Biochemist: We are looking at a nanobody against bacterial ferrous iron transport protein A.

The target sequence is: MEGRVVLLNGDMVGVRLNDSSYSVFRMIDQLKQVPVEIGDSFIGSLSTTGPQLLLHCRTQQWVEVRIKLARSQIAAKTKRFIRSSTPRLAH

The starting nanobody is: QVQLQESGGGLVQAGGSLRLSCAASGSTFNIKATTWYRQAPGKQREWVATMFSNGGTQYASSVEGRFTLSRDNAKNTVYLQMNSLKPEDTAVYYCNLYKDGRSYWGQGTQVTVSS

In silico complex, binder last:
């Protein structure tokens, strides 16, 4: 499954999936500095909550993440969820 | 320390088939993902397909329906079955293992598809 980055807040990433739903994950590998940008693609199990291993396509780096919100049909809920989360990378 | 051996590349006519192998040896415990990439001359290396440790597979849209991953756990080998080959599939194919936070790369195997 592929997700395209549409929202960013620190280490929180919101992606639009192939079925036009949305998922949100937190990057948890603090030793890697993967430069995530709007429009980037991630590949992996984006529709299952919990720990997942994703491929960041542009850098070809594997990123360990936690899927926080899976397959939300509502963009506003996805945006609100990301804004309410505390960024870990800011510290 | 894990080592990779890619094999199965060669010259084939368009519409033909090849099966690539990525054989892992050494410390093969806890491999989280096995991935095929390809690189044509003058192009960036592109992702082709991934098999995850749970057996799940994912394919690039350009190869989906034509390429199939499989594995033989007894041999620590992942296979890429490539059917309905096209000239645009011509590239060096690289295997990558993700293990213990690190990527391990093979040397590549050449696939050439003649029209």
């Amino acid at each position: 499954m592929e997700g395209r980055v549409v929202l960013l807040n620190g280490d929180m990433v919101g992606v639009r999936l192939n079925d036009s739903s949305y998922s949100v994950f937190r990057m948890i590998d603090q030793l890697k500095q993967v430069p995530v940008e709007i429009g980037d693609s991630f590949i992996g199990s984006l529709s299952t909550t919990g720990p997942q291993l994703l491929l960041h396509c542009r850098t070809q780096q594997w990123v360990e993440v936690r899927i926080k919100l899976a397959r939300s049909q509502i963009a506003a809920k996805t945006k609100r969820f990301i804004r309410s989360s505390t960024p870990r990378l800011a510290h | 320390q894990v080592q990779l051996q890619e094999s199965g590349g060669g010259l084939v006519q368009a519409g033909g088939s090849l099966r690539l192998s990525c054989a892992a040896s050494g410390s093969t415990f806890n491999i989280k993902a096995t991935t095929w990439y390809r690189q044509a001359p003058g192009k960036q290396r592109e992702w082709v397909a991934t098999m995850f440790s749970n057996g799940g597979t994912q394919y690039a849209s350009s190869v989906e329906g034509r390429f199939t991953l499989s594995r033989d756990n007894a041999k620590n080998t992942v296979y890429l079955q490539m059917n309905s080959l096209k000239p645009e599939d011509t590239a060096v194919y690289y295997c990558n293992l993700y293990k213990d936070g690190r990527s391990y790369w093979g040397q590549g195997t050449q696939v050439t598809v003649s029209s």

How does it sit?

Structural biologist: All structures and outcomes here are computed, not measured, and numbering runs sequentially along each chain. The nanobody lies mainly across target strands. Its A33, F52, T50 and Y98 gather around the target's W62, while its K32 and Y98 rest against L53. In its framework, W47 covers the target's I43 and L55, and Y37 and R45 meet Q60.

Biochemist: What does Y98K+G101E do? In CDR3, Y98 lies against the target's L53 and W62, and both its side chain and the G101 backbone are candidates for polar contacts.

Structural biologist: Both residues start out hydrogen-bonded to the target's K32. The modelled interaction gets weaker, and the pose becomes unreliable. Losing the ring from a hydrophobic patch may contribute, but either change could be responsible.

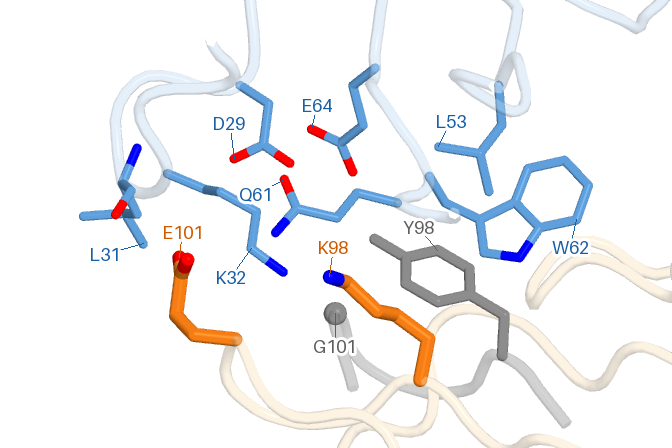
Y98K+G101E near the target's D29, K32, L53 and W62, with old side chains gray, new ones orange and target residues blue. Throughout, dashed lines are the polar contacts of just the one model drawn; the text goes by what most predictions agree on, which may be fewer bonds.

Biochemist: And F52D+Y98F? F52, in CDR2, touches the target's W62, and Y98 has that hydrogen bond.

Structural biologist: This scores below the start, with no dependable pose. Burying a charge or losing the hydroxyl could each be costly.

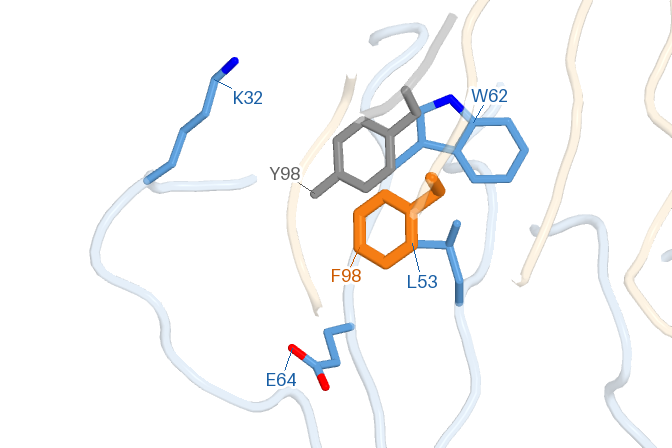
Y98F beside the target's K32, L53, W62 and E64.

Biochemist: What about Q58M+G101R? In CDR2, Q58 touches the target's I43 and hydrogen-bonds to the M1 and G44 backbone, while G101 bonds to the target's K32.

Structural biologist: The modelled interaction gets stronger, making this the working design. M58 lies against I43 and G44, and R101 reaches D29. The binder's K32 gains a salt bridge to E64, which Y98 also contacts, and F52 reaches L53, though A33 leaves W62. Methionine plausibly suits the nonpolar spot and arginine the acidic one, but their contributions are inseparable.

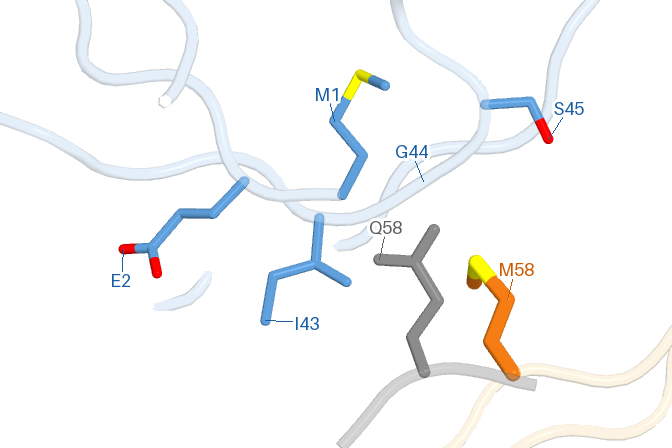
Q58M near the target's M1, I43 and G44.

Biochemist: How does F52Y+Y98N fare? Both rings now touch the target's L53 and W62, and Y98 hydrogen-bonds to E64.

Structural biologist: It scores far below the working design and cannot be placed reliably. I suspect the small, polar asparagine leaves the patch uncovered, although the added hydroxyl at 52 may matter too.

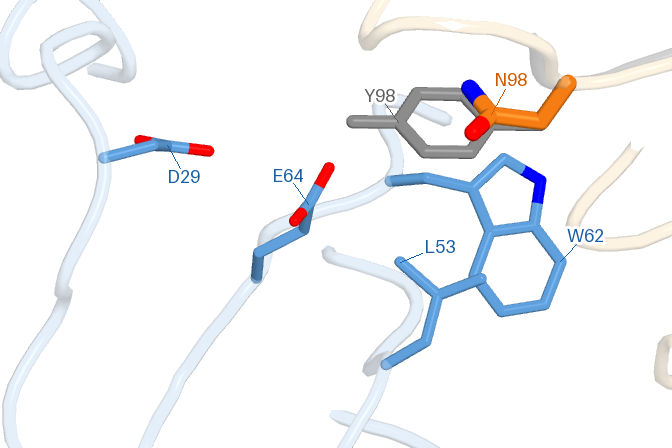
Y98N laid onto the earlier design's pose, near the target's D29, L53, W62 and E64.

Biochemist: And K32N+M58N? The binder's K32, in CDR1, pairs with the target's E64, and M58 covers I43 and G44.

Structural biologist: The score is about level, so the working design stays. N32 touches L53 and N58 keeps I43. Contacts with E64 fade and F52 trades L53 for G44, while A33 regains W62, perhaps offsetting the losses.

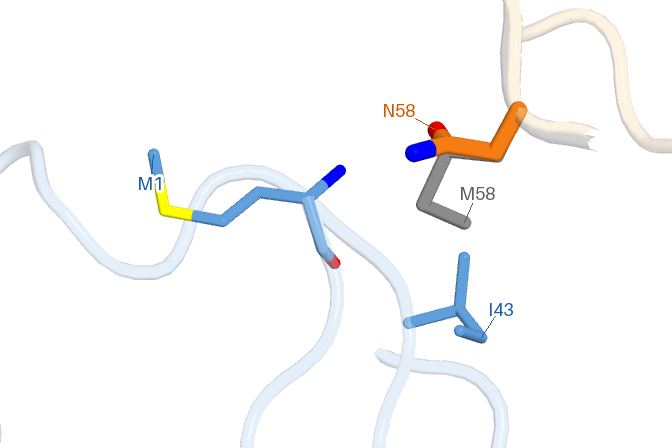
M58N near the target's M1 and I43, with the old binder laid onto the new pose.

Biochemist: What of K32R+T50V? That lysine bridges to the target's E64, and T50, in CDR2, meets W62.

Structural biologist: The pair is predicted to improve binding and is carried forward. R32 keeps the salt bridge and also leans on L53, while V50 stays against W62. A33 returns to W62, though F52 loses L53 and Y98 loses E64. Arginine's reach and valine's nonpolar surface could both help.

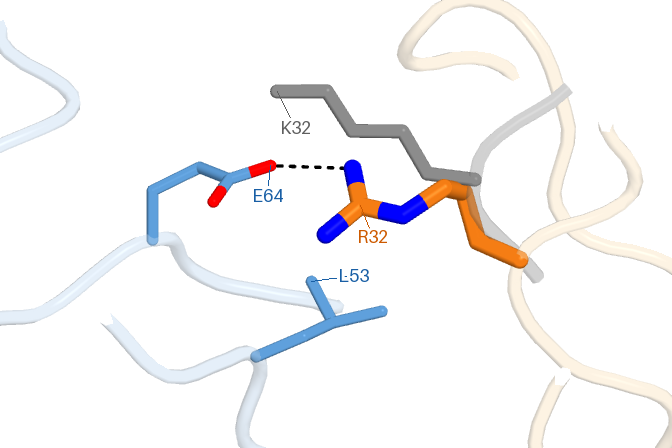
K32R beside the target's L53 and E64.

Biochemist: S103, in CDR3, only grazes the target's W62. What does S103D do?

Structural biologist: It scores below the working design. The aspartate merely brushes the target's K32 and W62, and those faint contacts don't explain the drop.

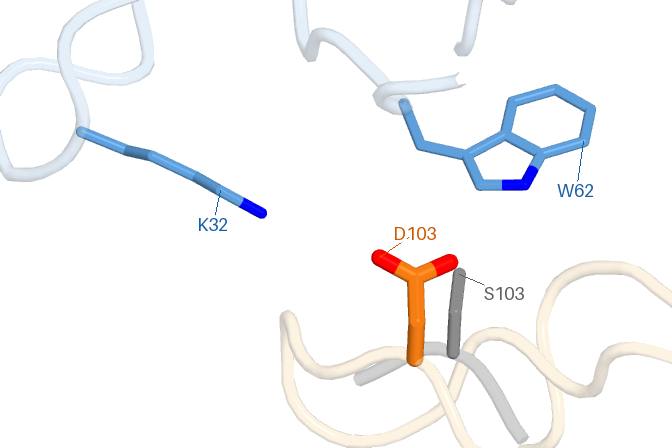
S103D near the target's K32 and W62.

Biochemist: And G56I, at a CDR2 position with no lasting hold on the target?

Structural biologist: The modelled interaction gets stronger, and I56 joins the working design. It only skims the target's S45, too little to explain the gain. Replacing glycine might restrict the loop, but that is conjecture.

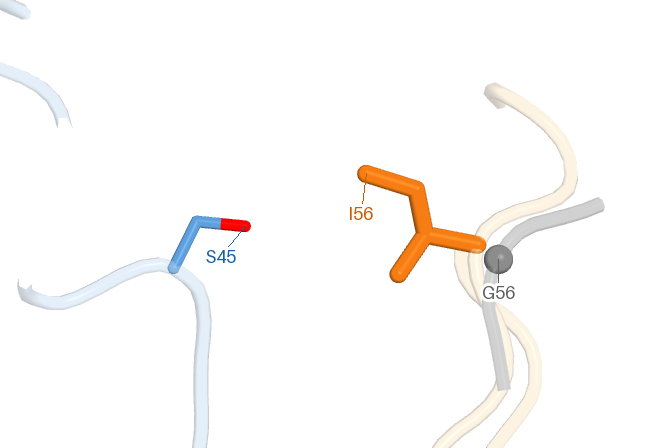
G56I near the target's S45.

Biochemist: Nearby N54 also makes no consistent contact. What about N54D?

Structural biologist: Predicted binding is essentially unchanged, so N54 stays. The aspartate likewise remains clear of the target, which probably makes its charge unimportant.

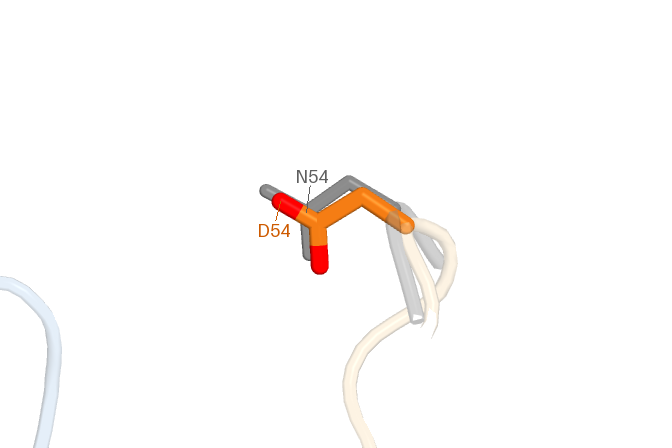
N54D, with no target residue close enough to draw.

Biochemist: How about R101H+S103L? R101 now forms a salt bridge with the target's D29 and rests on L31, while S103 grazes W62.

Structural biologist: That is predicted to impair binding. H101 makes only glancing contact with the target's D29, K32 and E64, as L103 does with Q60 and W62. Shorter and mostly neutral, histidine probably cannot replace the salt bridge, though leucine may share the blame.

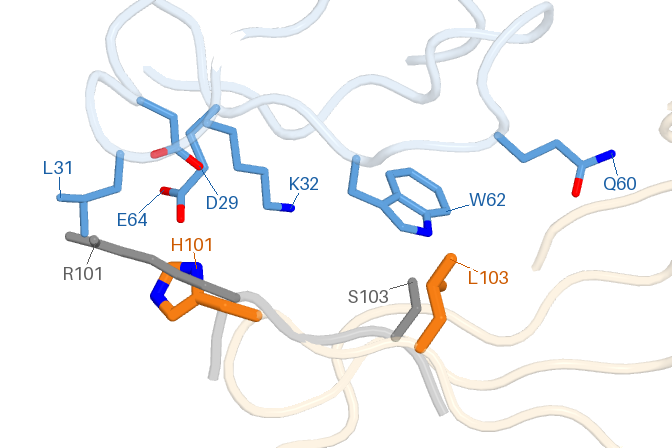
R101H+S103L near the target's D29, L31, K32, Q60, W62 and E64.

Biochemist: And F29S+S103D? F29, in CDR1, has no regular target contact, and S103 has its light touch on W62.

Structural biologist: It scores about the same and is not kept. S29 stays off the target and D103 brushes W62. The aspartate's earlier penalty is not evident alongside I56 and S29.

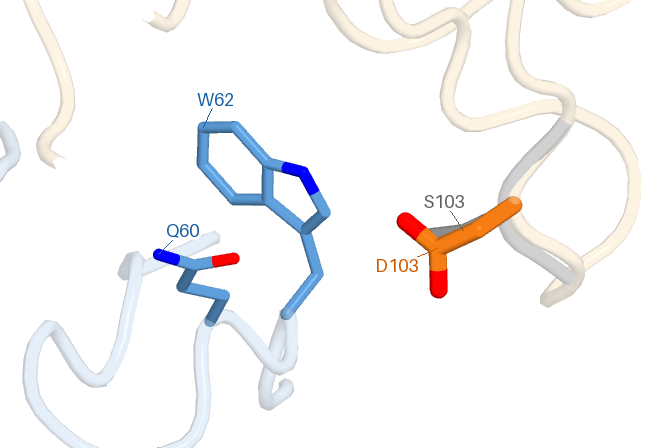
S103D near the target's Q60 and W62.

Biochemist: A33, in CDR1, sits against the target's W62. What happens with A33L?

Structural biologist: The modelled interaction gets much weaker, and no trustworthy pose emerges. This single change suggests that the space beside W62 fits a methyl group but not leucine.

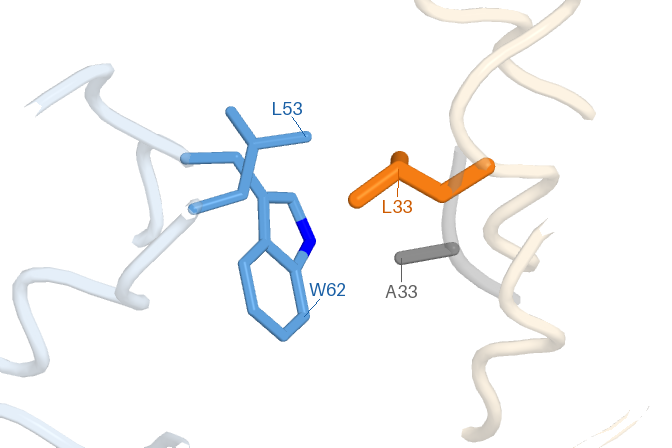
A33L beside the target's L53 and W62.

Biochemist: What about N54D+S103D, where N54 is off the target and S103 at the edge of W62?

Structural biologist: The score hardly moves, and the working design stands. D54 finds no partner and D103 still skims W62. Both positions seem peripheral.

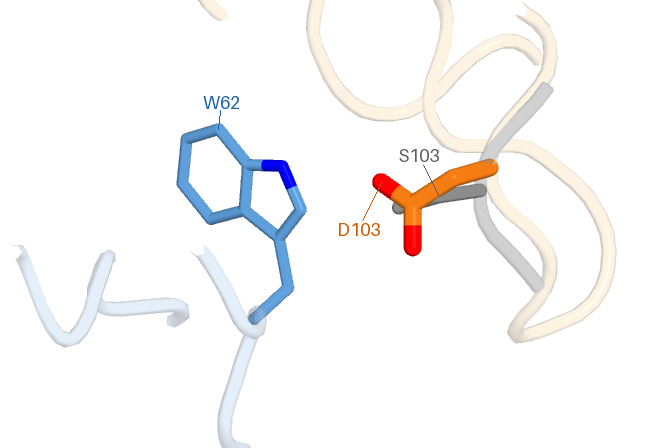
S103D beside the target's W62.

Biochemist: And R32K+R101Y? R32 holds the target's L53 and E64, and R101 holds D29 and L31.

Structural biologist: This scores below the working design. The binder's K32 only brushes L53 and E64, and Y101 lies against E64. Both salt bridges are gone, a likely cause, though I cannot apportion the loss.

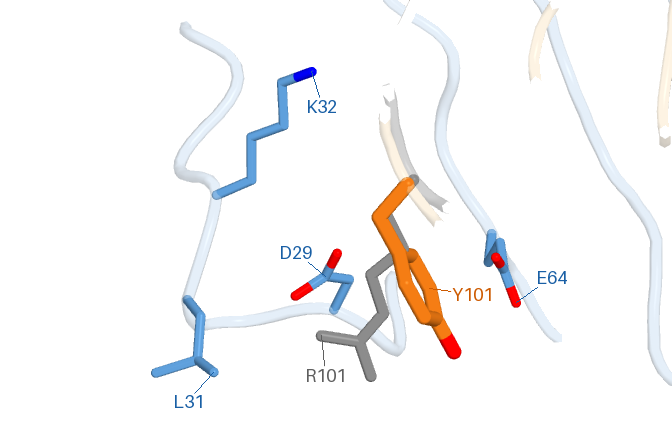
R101Y near the target's D29, L31, K32 and E64.

Biochemist: How does R32N+Y98F compare? R32 has those same contacts, and Y98 covers the target's L53 and W62 while hydrogen-bonding to its K32.

Structural biologist: The modelled interaction gets weaker. N32 keeps L53 and F98 keeps L53 and W62, but the salt bridge and hydrogen bond vanish. Asparagine at 32 was tolerated in an earlier pair, so the hydroxyl may matter, or arginine may offer more than lysine did.

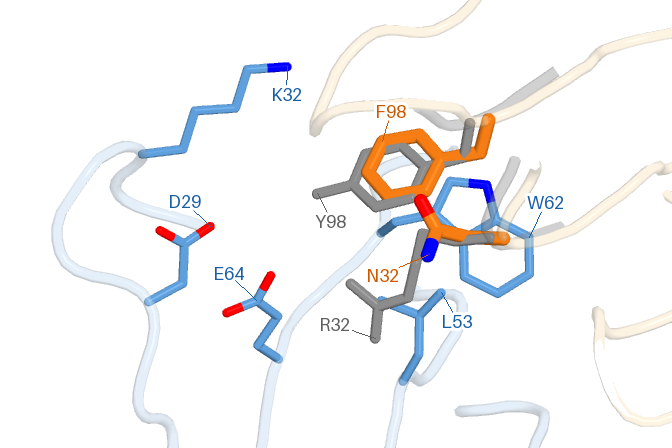
R32N+Y98F near the target's D29, K32, L53, W62 and E64.

Biochemist: What about F52V+N96S? F52 lies against the target's G44 and W62, and N96, in CDR3, just reaches W62.

Structural biologist: Binding is predicted to be impaired. Neither new residue keeps hold of the target, and the binder's W47 shifts from L55 to C57. The smaller side chains probably leave W62 less well enclosed.

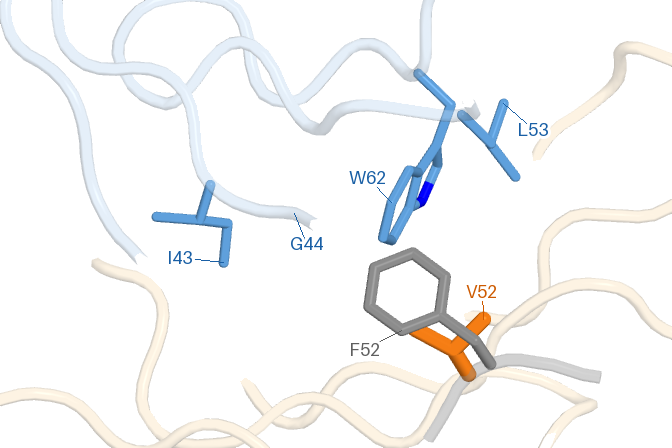
F52V near the target's I43, G44, L53 and W62.

Biochemist: And R32M+N96L, replacing the arginine at the target's L53 and E64 and the asparagine at the rim of W62?

Structural biologist: It scores far below the working design, with no credible pose. Methionine cannot form a salt bridge and leucine might crowd W62, but neither explanation is isolated.

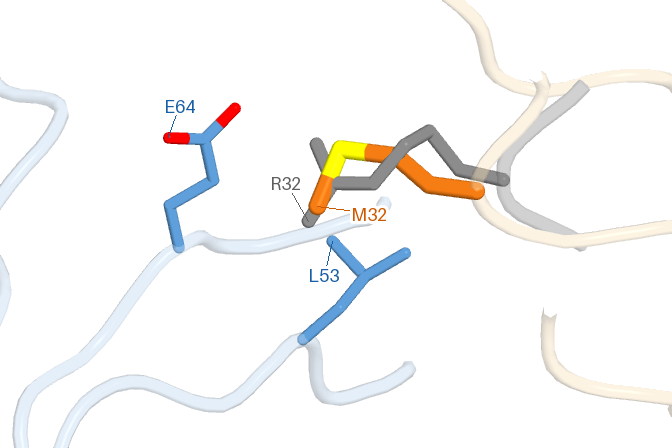
R32M beside the target's L53 and E64.

Biochemist: Which design comes out best overall?

Structural biologist: The one carrying K32R+T50V+G56I+Q58M+G101R. It scores far above the start, and its predicted interface is moderately confident.

Its sequence is: QVQLQESGGGLVQAGGSLRLSCAASGSTFNIRATTWYRQAPGKQREWVAVMFSNGITMYASSVEGRFTLSRDNAKNTVYLQMNSLKPEDTAVYYCNLYKDRRSYWGQGTQVTVSS

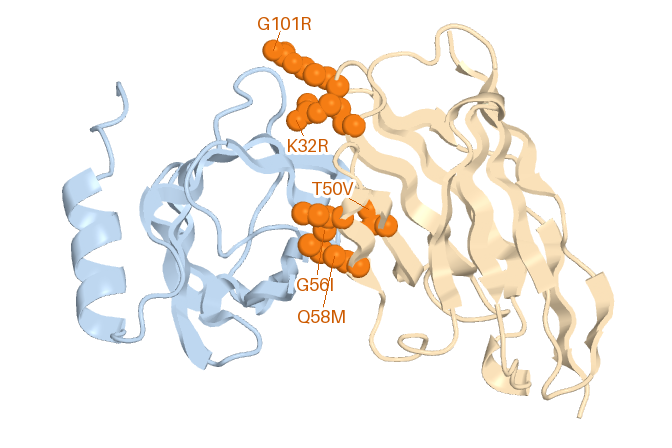
The whole final complex, with the target pale blue, the binder pale orange and side chains that differ from the start as orange spheres.

Biochemist: So what does this target want from a binder?

Structural biologist: The predictions favor a snug, largely nonpolar pocket around the target's W62: small A33, compact V50, and rings at F52 and Y98, whose hydroxyl also reaches the target's K32. At the edges they favor long, positive side chains, with R32 meeting E64 and R101 meeting D29. The binder's W47 and M58 cover the I43 area, although asparagine at 58 was tolerated in one pair. Y37 and R45 hold the target's Q60 but were never varied. Isoleucine is favored over glycine at 56 for unclear reasons, while the changes at binder positions 29, 54 and 103 offer no predicted gain.

The clearest thing to avoid is bulk at 33. The predictions also disfavor replacing the residues at 52 and 98 or giving up the arginines, though that evidence comes from paired changes.